# A helical minibinder against the ascorbate-specific PTS system EIIA component

The chemical problem at this site was to cover hydrophobic side chains while satisfying the histidines, charged groups and exposed backbone around them, all of which give up water when buried. The target was the ascorbate-specific PTS system EIIA component from Anaerostipes, and the binder was an 89-residue miniprotein that faced it with helices 2 and 3. All structures and effects on binding were computed, and none was tested experimentally.

Target sequence: MICAEILEEVSEYTQAIRKSCEILERYGMVTGEYYRGIIDNIGEYGGYFYLGEGVCMPHAKPETGVLSTGLCIIKLNTPVDFEGKKVRIFFTLAARDEAAHFVLMKQIAEICSKKQSLKKMLECRSSEEMLMMMEEEQ

Starting binder: QIKILLRQLRRALSKMRKKPEGADPSDLWMLRNMFFIFAIEAWREIEEEAEEEGEDDTEDARELIEEIEEILDEFWEAYLELLEELRAR

Here is the predicted structure of the unmutated complex.
Amino acid sequence: MICAEILEEVSEYTQAIRKSCEILERYGMVTGEYYRGIIDNIGEYGGYFYLGEGVCMPHAKPETGVLSTGLCIIKLNTPVDFEGKKVRIFFTLAARDEAAHFVLMKQIAEICSKKQSLKKMLECRSSEEMLMMMEEEQ
Amino acid sequence: QIKILLRQLRRALSKMRKKPEGADPSDLWMLRNMFFIFAIEAWREIEEEAEEEGEDDTEDARELIEEIEEILDEFWEAYLELLEELRAR
Repeated sequence: MICAEILEEVSEYTQAIRKSCEILERYGMVTGEYYRGIIDNIGEYGGYFYLGEGVCMPHAKPETGVLSTGLCIIKLNTPVDFEGKKVRIFFTLAARDEAAHFVLMKQIAEICSKKQSLKKMLECRSSEEMLMMMEEEQ
Repeated sequence: QIKILLRQLRRALSKMRKKPEGADPSDLWMLRNMFFIFAIEAWREIEEEAEEEGEDDTEDARELIEEIEEILDEFWEAYLELLEELRAR
């Protein structure tokens, strides 16, 4: 399942991650533990989820509260700082198994690696437009 | 640049295949993420080089993309094998 939301801005990058985890939890994809699992990973590994070009993919291990596979896209109209990098798109990934994880990672990579695709995602004015891009990706 | 990134990806795959017993599940998880990030950077660099030349030299770009995809598939298979070995313990 894929969900998306556009926010005007956040004060800290963790607020975007928290919002995405709350949405995933509302849809029954994760427990309340998942957010802390992501934050713990950042503390241990640093910016492991930064994909470049203002995009990141927060995620944690399935055993840290993943109930079923889901992806939440948070796009910010105003970038937020993460360790000196400006981030606008958060692909918060929760995968139940490695096959589902790989499929979603490939979809994200195809959007992030092509300037025209990334520009189109940044120009979306609604969550529905972003979700349509994810469906058109294949 | 692209050759350097491809070499880094191949080195990561080789390391994972060499040390299955010494692998910590946390290390495998992080190594997979590093591999994925390097693949995106390689893919992005290929797209940028094609744009900078202003010409459609798509055959060379396609060959590099195919090579990256092959390495990703090899890494995925090696990762799954290693993960199953650790779970069997």

Each variant was made from, and compared with, the best design up to that point, called the baseline. All substitutions were in the binder.

## The face of helix 2

M30S, early in helix 2, likely worsened binding. The methionine had rested against target Tyr45 and Tyr48, and with serine there the binder could not be placed reliably. A short, polar side chain was probably poor cover for those aromatic rings, and Met30 stayed.

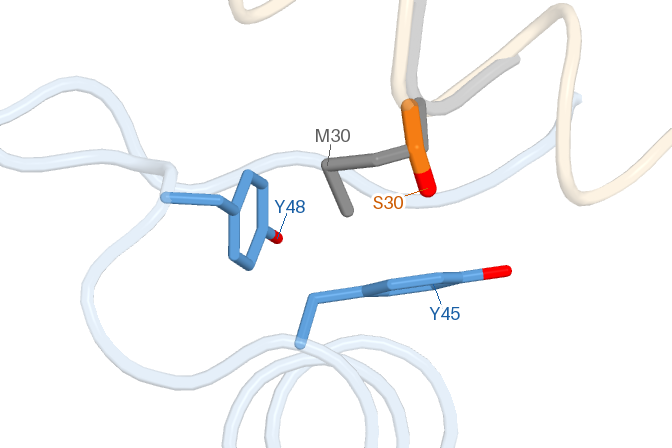
M30S beside target Tyr45 and Tyr48, with the old side chain gray, the new one orange and target residues blue. The close-ups each come from a single predicted structure, whose polar contacts are dashed; a bond that most other predictions lack is treated as absent in the text.

Judged against the baseline, I40L, farther along helix 2, had a firmer predicted hold. Isoleucine had touched target Leu51 and Ala109; leucine kept both and also reached Cys112 and Ser113. Nearby, binder Phe36 gained contact with target Leu51, and binder Arg44 hydrogen-bonded to the backbone of target Gly52. Moving the side-chain branch one carbon outward apparently suited this surface, and the variant became the baseline.

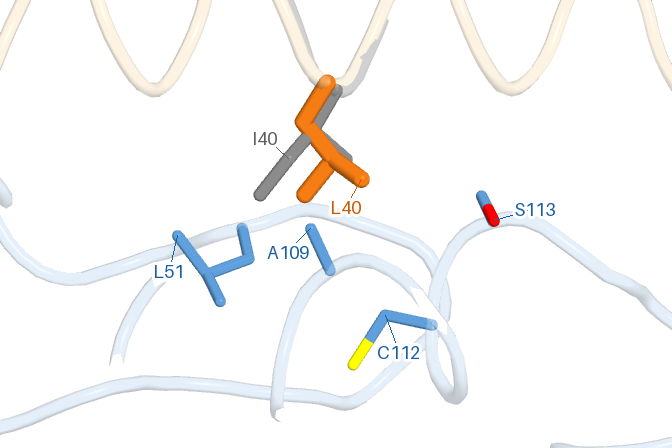
I40L with target Leu51, Ala109, Cys112 and Ser113.

For S26Y, W29G and M30V together, near the start of helix 2, the computed verdict was a severely impaired binder. Binder Ser26 had hydrogen-bonded to target Lys61, binder Trp29 had spread over a patch including target Tyr45, Tyr48 and His59, and binder Met30 had shared those tyrosines. No dependable complex emerged. Lost packing, crowding by the new tyrosine or a helix loosened by glycine could each have contributed, and none of the substitutions was kept.

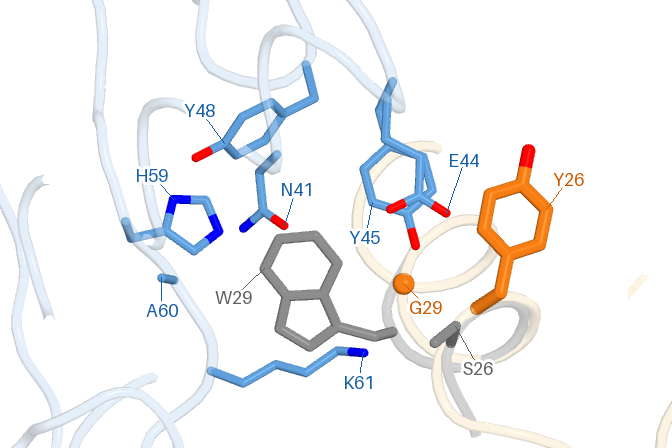
W29G and S26Y laid onto the earlier design's pose, near target Tyr45, Tyr48, His59 and Lys61.

## Helix 3 and the arginines of helix 2

The W76A variant, altered in helix 3, was predicted to bind more strongly than the baseline. Tryptophan had lain across target Glu98, Ala99 and Phe102, whereas alanine touched only Phe102. The surroundings adjusted: binder Arg32 met target Phe102, binder Leu72 moved from that ring to target Lys106, and binder Glu47 reached target Ser113. The bulky indole may have kept its neighbors from settling. Ala76 was carried forward.

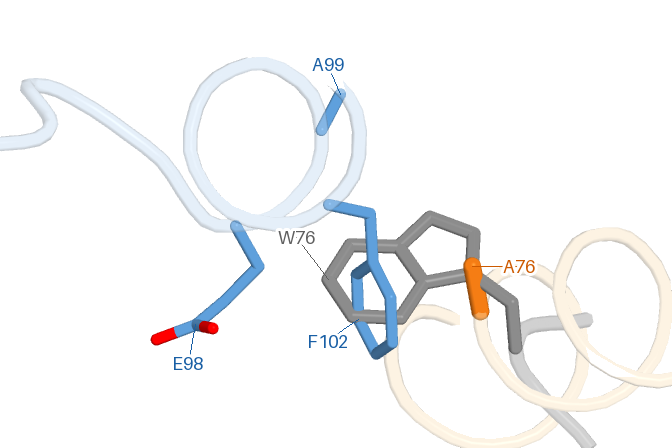
W76A opposite target Glu98, Ala99 and Phe102.

With R44H, late in helix 2, binding was expected to fall sharply. The arginine had hydrogen-bonded to the backbone of target Leu51 and Cys112 while leaning on Ser113, and the variant had no well-defined position on the target. Histidine is shorter and usually neutral, so it presumably could not bridge those backbone groups as a guanidinium did. Arg44 was retained.

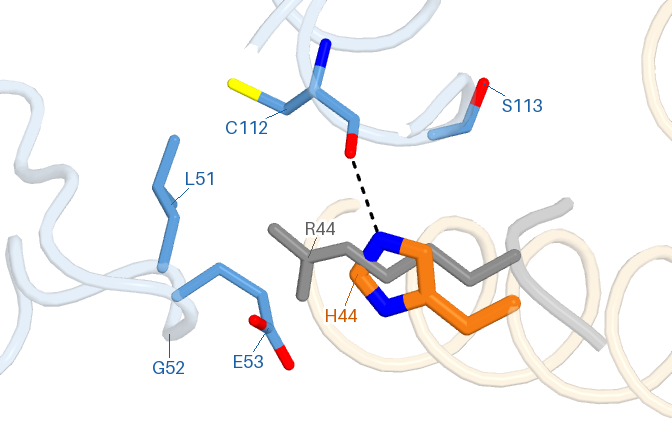
R44H with target Leu51, Gly52, Glu53, Cys112 and Ser113.

R32N in helix 2 with Y79N in helix 3 likely made binding much worse. Binder Arg32 had formed a salt bridge with target Glu98, hydrogen-bonded to His101 and lain against His101 and Phe102. Asparagine there managed only a hydrogen bond to Glu98. Binder position 79 touched target Glu98 both before and after, so the visible losses lay at position 32, although the pair could not apportion the blame. Both were dropped.

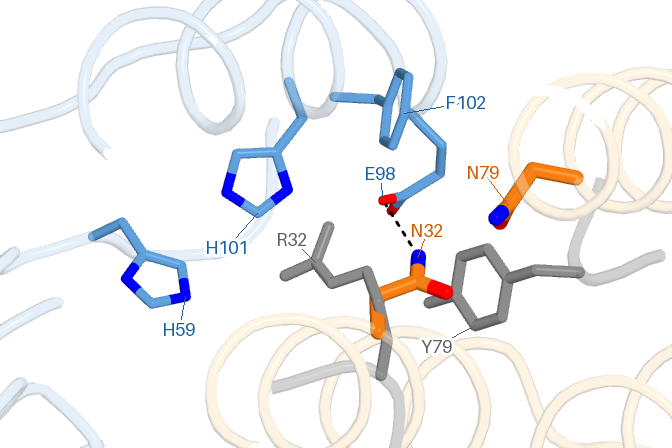
R32N and Y79N around target His59, Glu98, His101 and Phe102.

## The hydrophobic center and its flanks

Against the baseline, F36I in the middle of helix 2 had a looser modeled hold. Phenylalanine had spanned target Leu51, Met57, Met105 and Ala109, while isoleucine met only Phe102 and Met105. Binder Trp43 and Arg44 also lost hydrogen bonds, to target Ser113 and the Cys112 backbone respectively. The shorter, branched side chain seemed unable to fill the same space, and Phe36 stayed.

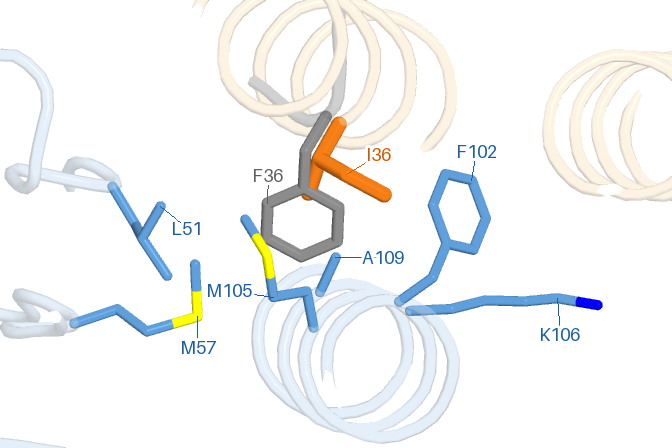
F36I among target Leu51, Met57, Phe102, Met105 and Ala109.

For F36M, at the same position, the predicted verdict was a greatly impaired binder. No trustworthy pose replaced the one in which the ring had covered target Leu51, Met57, Met105 and Ala109, and the variant was set aside. Since methionine and isoleucine are both nonpolar, the patch probably favored a broad, rigid ring over hydrophobicity alone.

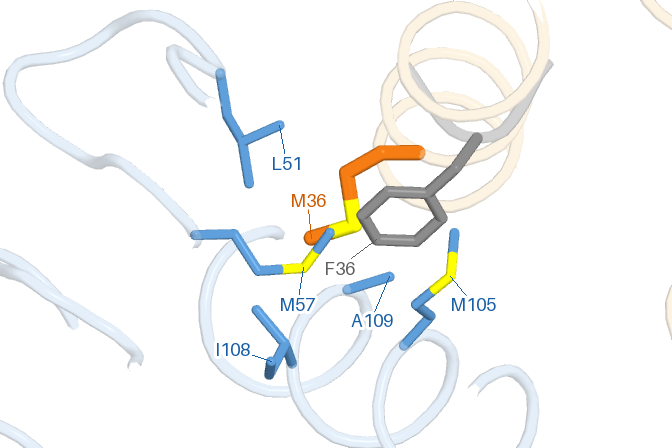
F36M among target Leu51, Met57, Met105, Ile108 and Ala109.

The helix 3 variant Y79K was computed to bind far less strongly than the baseline. Tyrosine had rested on target Glu98, and although lysine might seem a natural partner for that acid, the docking became too uncertain to show any contact. The ring may have supplied packing that a flexible cation could not. Tyr79 remained.

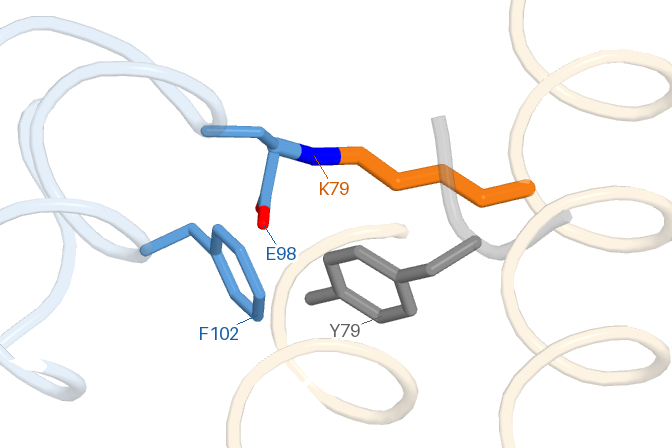
Y79K near target Glu98 and Phe102.

Once L40I in helix 2 was combined with F75D in helix 3, binding was expected to drop steeply. Binder Leu40 had covered target Leu51, Ala109, Cys112 and Ser113, and binder Phe75 had touched target Phe102; the variant could not be positioned with confidence. Restoring isoleucine undid an earlier gain, and a carboxylate beside the target's aromatic ring plausibly added to the cost. Neither was adopted.

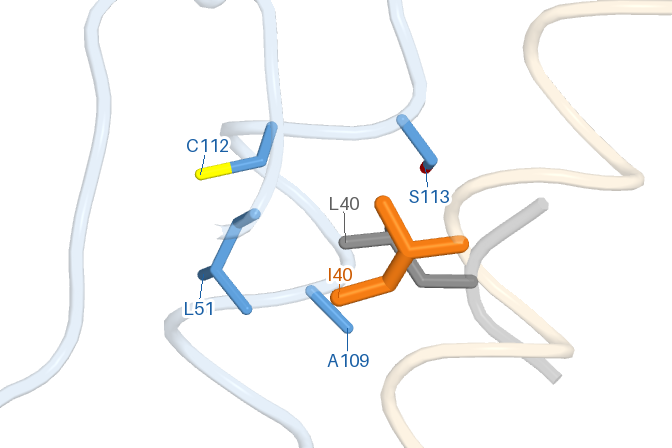
L40I with target Leu51, Ala109, Cys112 and Ser113.

## Along helix 2 to the rims of the site

M30L likely left binding about the same. Leucine kept the contact with target Tyr45 but lost Tyr48. Elsewhere, binder Tyr79 gained target Phe102 and binder Leu72 left target Lys106. Set beside the serine result, this suggested that a sizeable nonpolar side chain was enough at this edge. The baseline kept methionine.

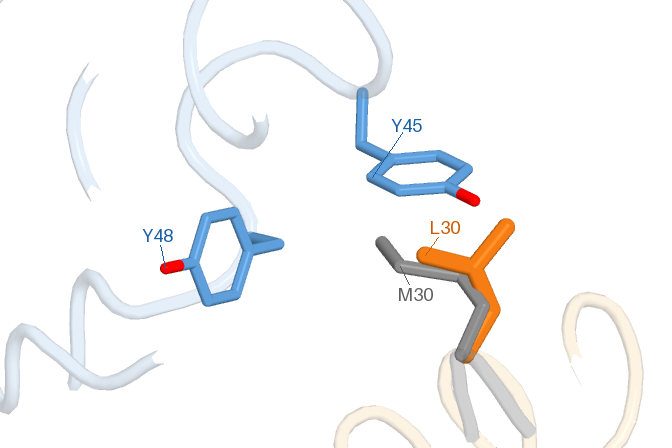
M30L beside target Tyr45 and Tyr48.

With F36N and E48D in helix 2 and Y79F in helix 3, the predicted hold was far looser than the baseline's. Binder Phe36 had occupied the hydrophobic center, binder Glu48 had paired with target Lys115, and binder Tyr79 had touched target Glu98. The new contacts could not be read reliably. A polar amide in the center was the obvious suspect, given the other results at position 36, but its effect was not isolated. The baseline stood.

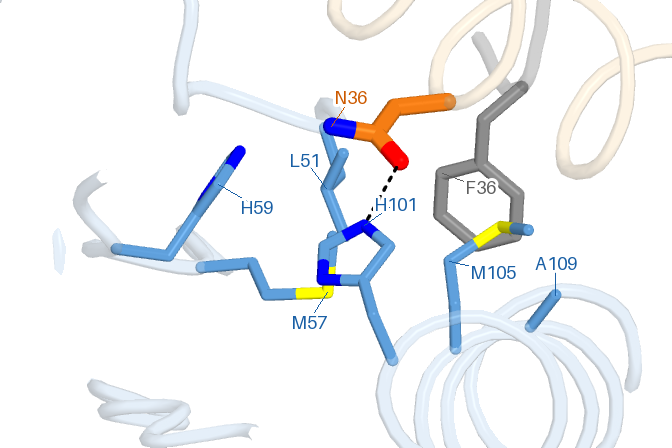
F36N with target Leu51, Met57, His59, His101, Met105 and Ala109.

The modeled verdict on R44V was a much poorer binder, without a convincing bound pose. Valine has no side-chain donor to replace the arginine's hydrogen bonds to the backbone of target Leu51 and Cys112. As with histidine, the likely trouble was the loss of a long side chain able to bond to both, so arginine stayed.

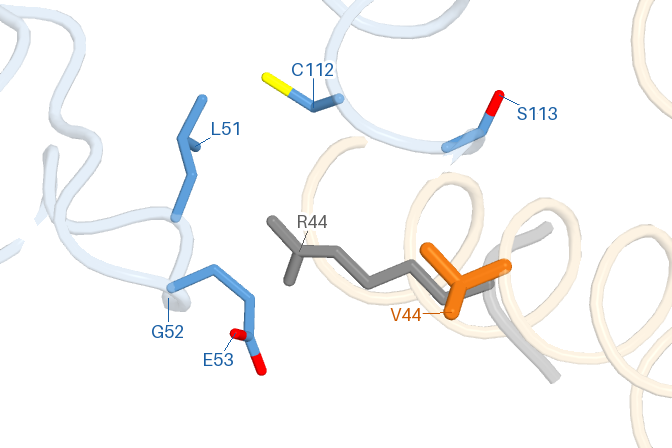
R44V with target Leu51, Gly52, Glu53, Cys112 and Ser113.

The variant carrying W29E, W43L and E47D, toward the two ends of helix 2, was predicted to bind more strongly than the baseline. Binder Glu29 gave up most of the tryptophan's broad packing but formed a salt bridge with target Lys61, despite sitting near the like charge of target Glu98. Binder Leu43 still touched target Ser113, without the former hydrogen bond or the contacts with Ala109 and Glu110. Binder Asp47 left target Ser113, stayed against Lys114 and hydrogen-bonded to the Lys115 backbone, while binder Glu48 lost its salt bridge to that lysine.

These lysine-bearing rims may have suited smaller or acidic side chains better than indoles, though no single substitution could be credited. All three entered the baseline.

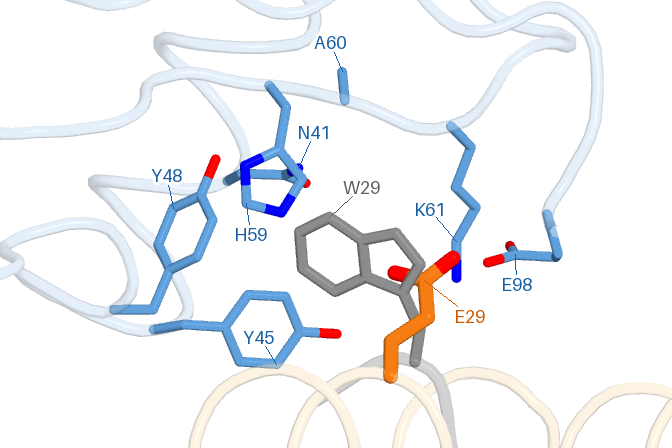
W29E near target Tyr45, Tyr48, His59, Lys61 and Glu98.

With F38G and A39L in the middle of helix 2, binding was expected to increase. Neither position made a persistent contact with the target before or after, and binder Leu40 actually lost its contacts with target Cys112 and Ser113. The contacts therefore did not explain the gain, although a change in the binder's own helix packing was possible. The pair was carried forward.

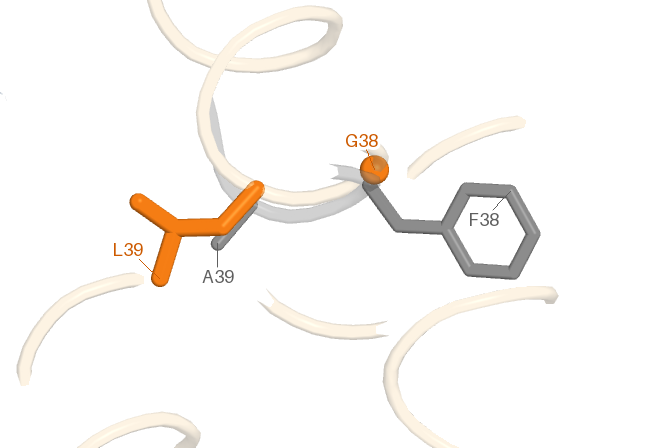
A39L and F38G, with no target residue close enough to be drawn.

## Around target Glu98 and the histidines

R32L with E48D, both in helix 2, likely weakened binding greatly. In this baseline, binder Arg32 hydrogen-bonded to target His59, paired with Glu98 and lay along His101, Phe102 and Met105. Leucine retained only Phe102 and Met105. Binder Asp48 made a salt bridge to target Lys115 where the glutamate had no lasting partner, but that apparently could not compensate. Neither substitution was kept.

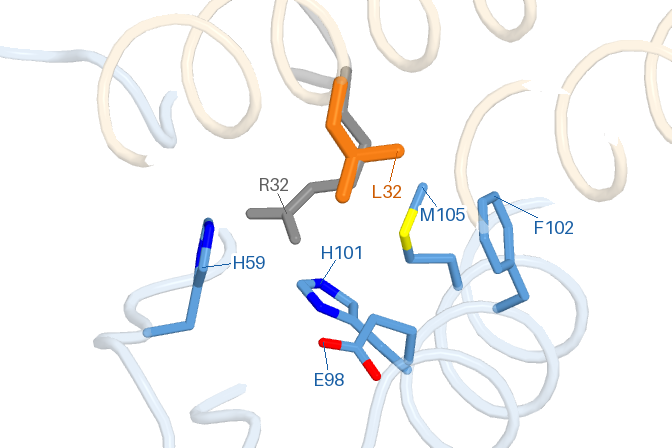
R32L, from the variant paired with E48D, beside target His59, Glu98, His101, Phe102 and Met105.

Judged against the same baseline, R32L alone had a far looser computed hold. Leucine again touched target Phe102 and Met105 and lost His59, Glu98 and His101. New hydrogen bonds from binder Asn33 and Arg44 to the target backbone did not rescue it. This isolated the cost at position 32 and suggested that nonpolar packing could not stand in for the arginine's charged tip. Arg32 stayed.

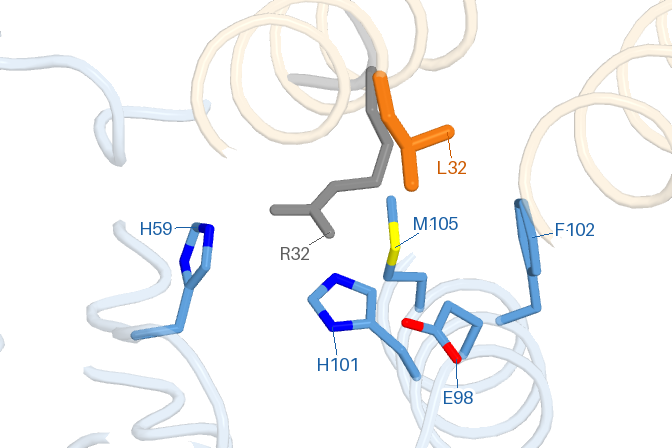
R32L alone, beside target His59, Glu98, His101, Phe102 and Met105.

For R32T in helix 2 with L72W in helix 3, the predicted verdict was a badly impaired binder. Threonine reached only target Phe102, and binder Ser26 lost its hydrogen bond to target Lys61. Binder Trp72 kept the leucine's contacts with target Phe102 and Lys106 and added Met105. Losing the arginine probably dominated, leaving the merit of the tryptophan itself unknown. The variant was not retained.

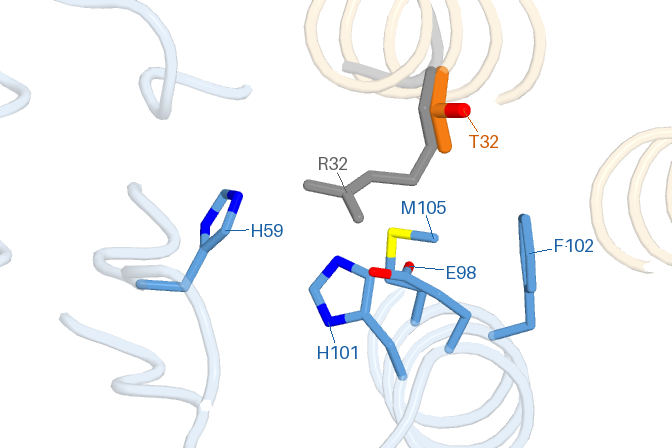
R32T beside target His59, Glu98, His101, Phe102 and Met105.

## The interface as a whole

The best design carried W29E, F38G, A39L, I40L, W43L, E47D and W76A, and was predicted to bind far better than the starting binder.

Final binder: QIKILLRQLRRALSKMRKKPEGADPSDLEMLRNMFFIGLLEALREIDEEAEEEGEDDTEDARELIEEIEEILDEFAEAYLELLEELRAR

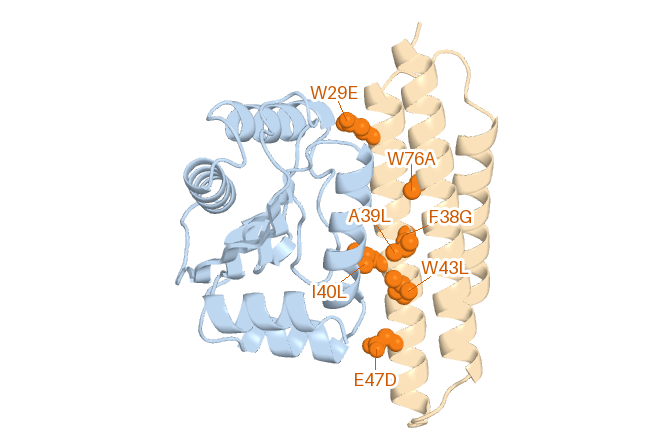
The whole final complex, with the target pale blue, the binder pale orange and side chains that differ from the start as orange spheres.

The predictions favored a hydrophobic center on helix 2 flanked by two arginines. Binder position 36 did best with phenylalanine over target Leu51, Met57, Met105 and Ala109, and position 40 with leucine rather than isoleucine. On one side, binder Arg32 engaged target Glu98 and His59; on the other, binder Arg44 bridged the backbone of target Leu51 and Cys112.

Around that core, the models preferred methionine or leucine at binder position 30, tyrosine at 79 and a small alanine at 76. Binder Glu29, Leu43 and Asp47 were favored as a group, as were Gly38 and Leu39 away from the target. The predictions argued against shortening either arginine, replacing the ring at 36, or putting serine at 30 or lysine at 79, and less directly against an acid at 75. They also gave no reason to seek bulk for its own sake, since modeled binding improved in both variants that gave up interface tryptophans while keeping Met30 and the core intact.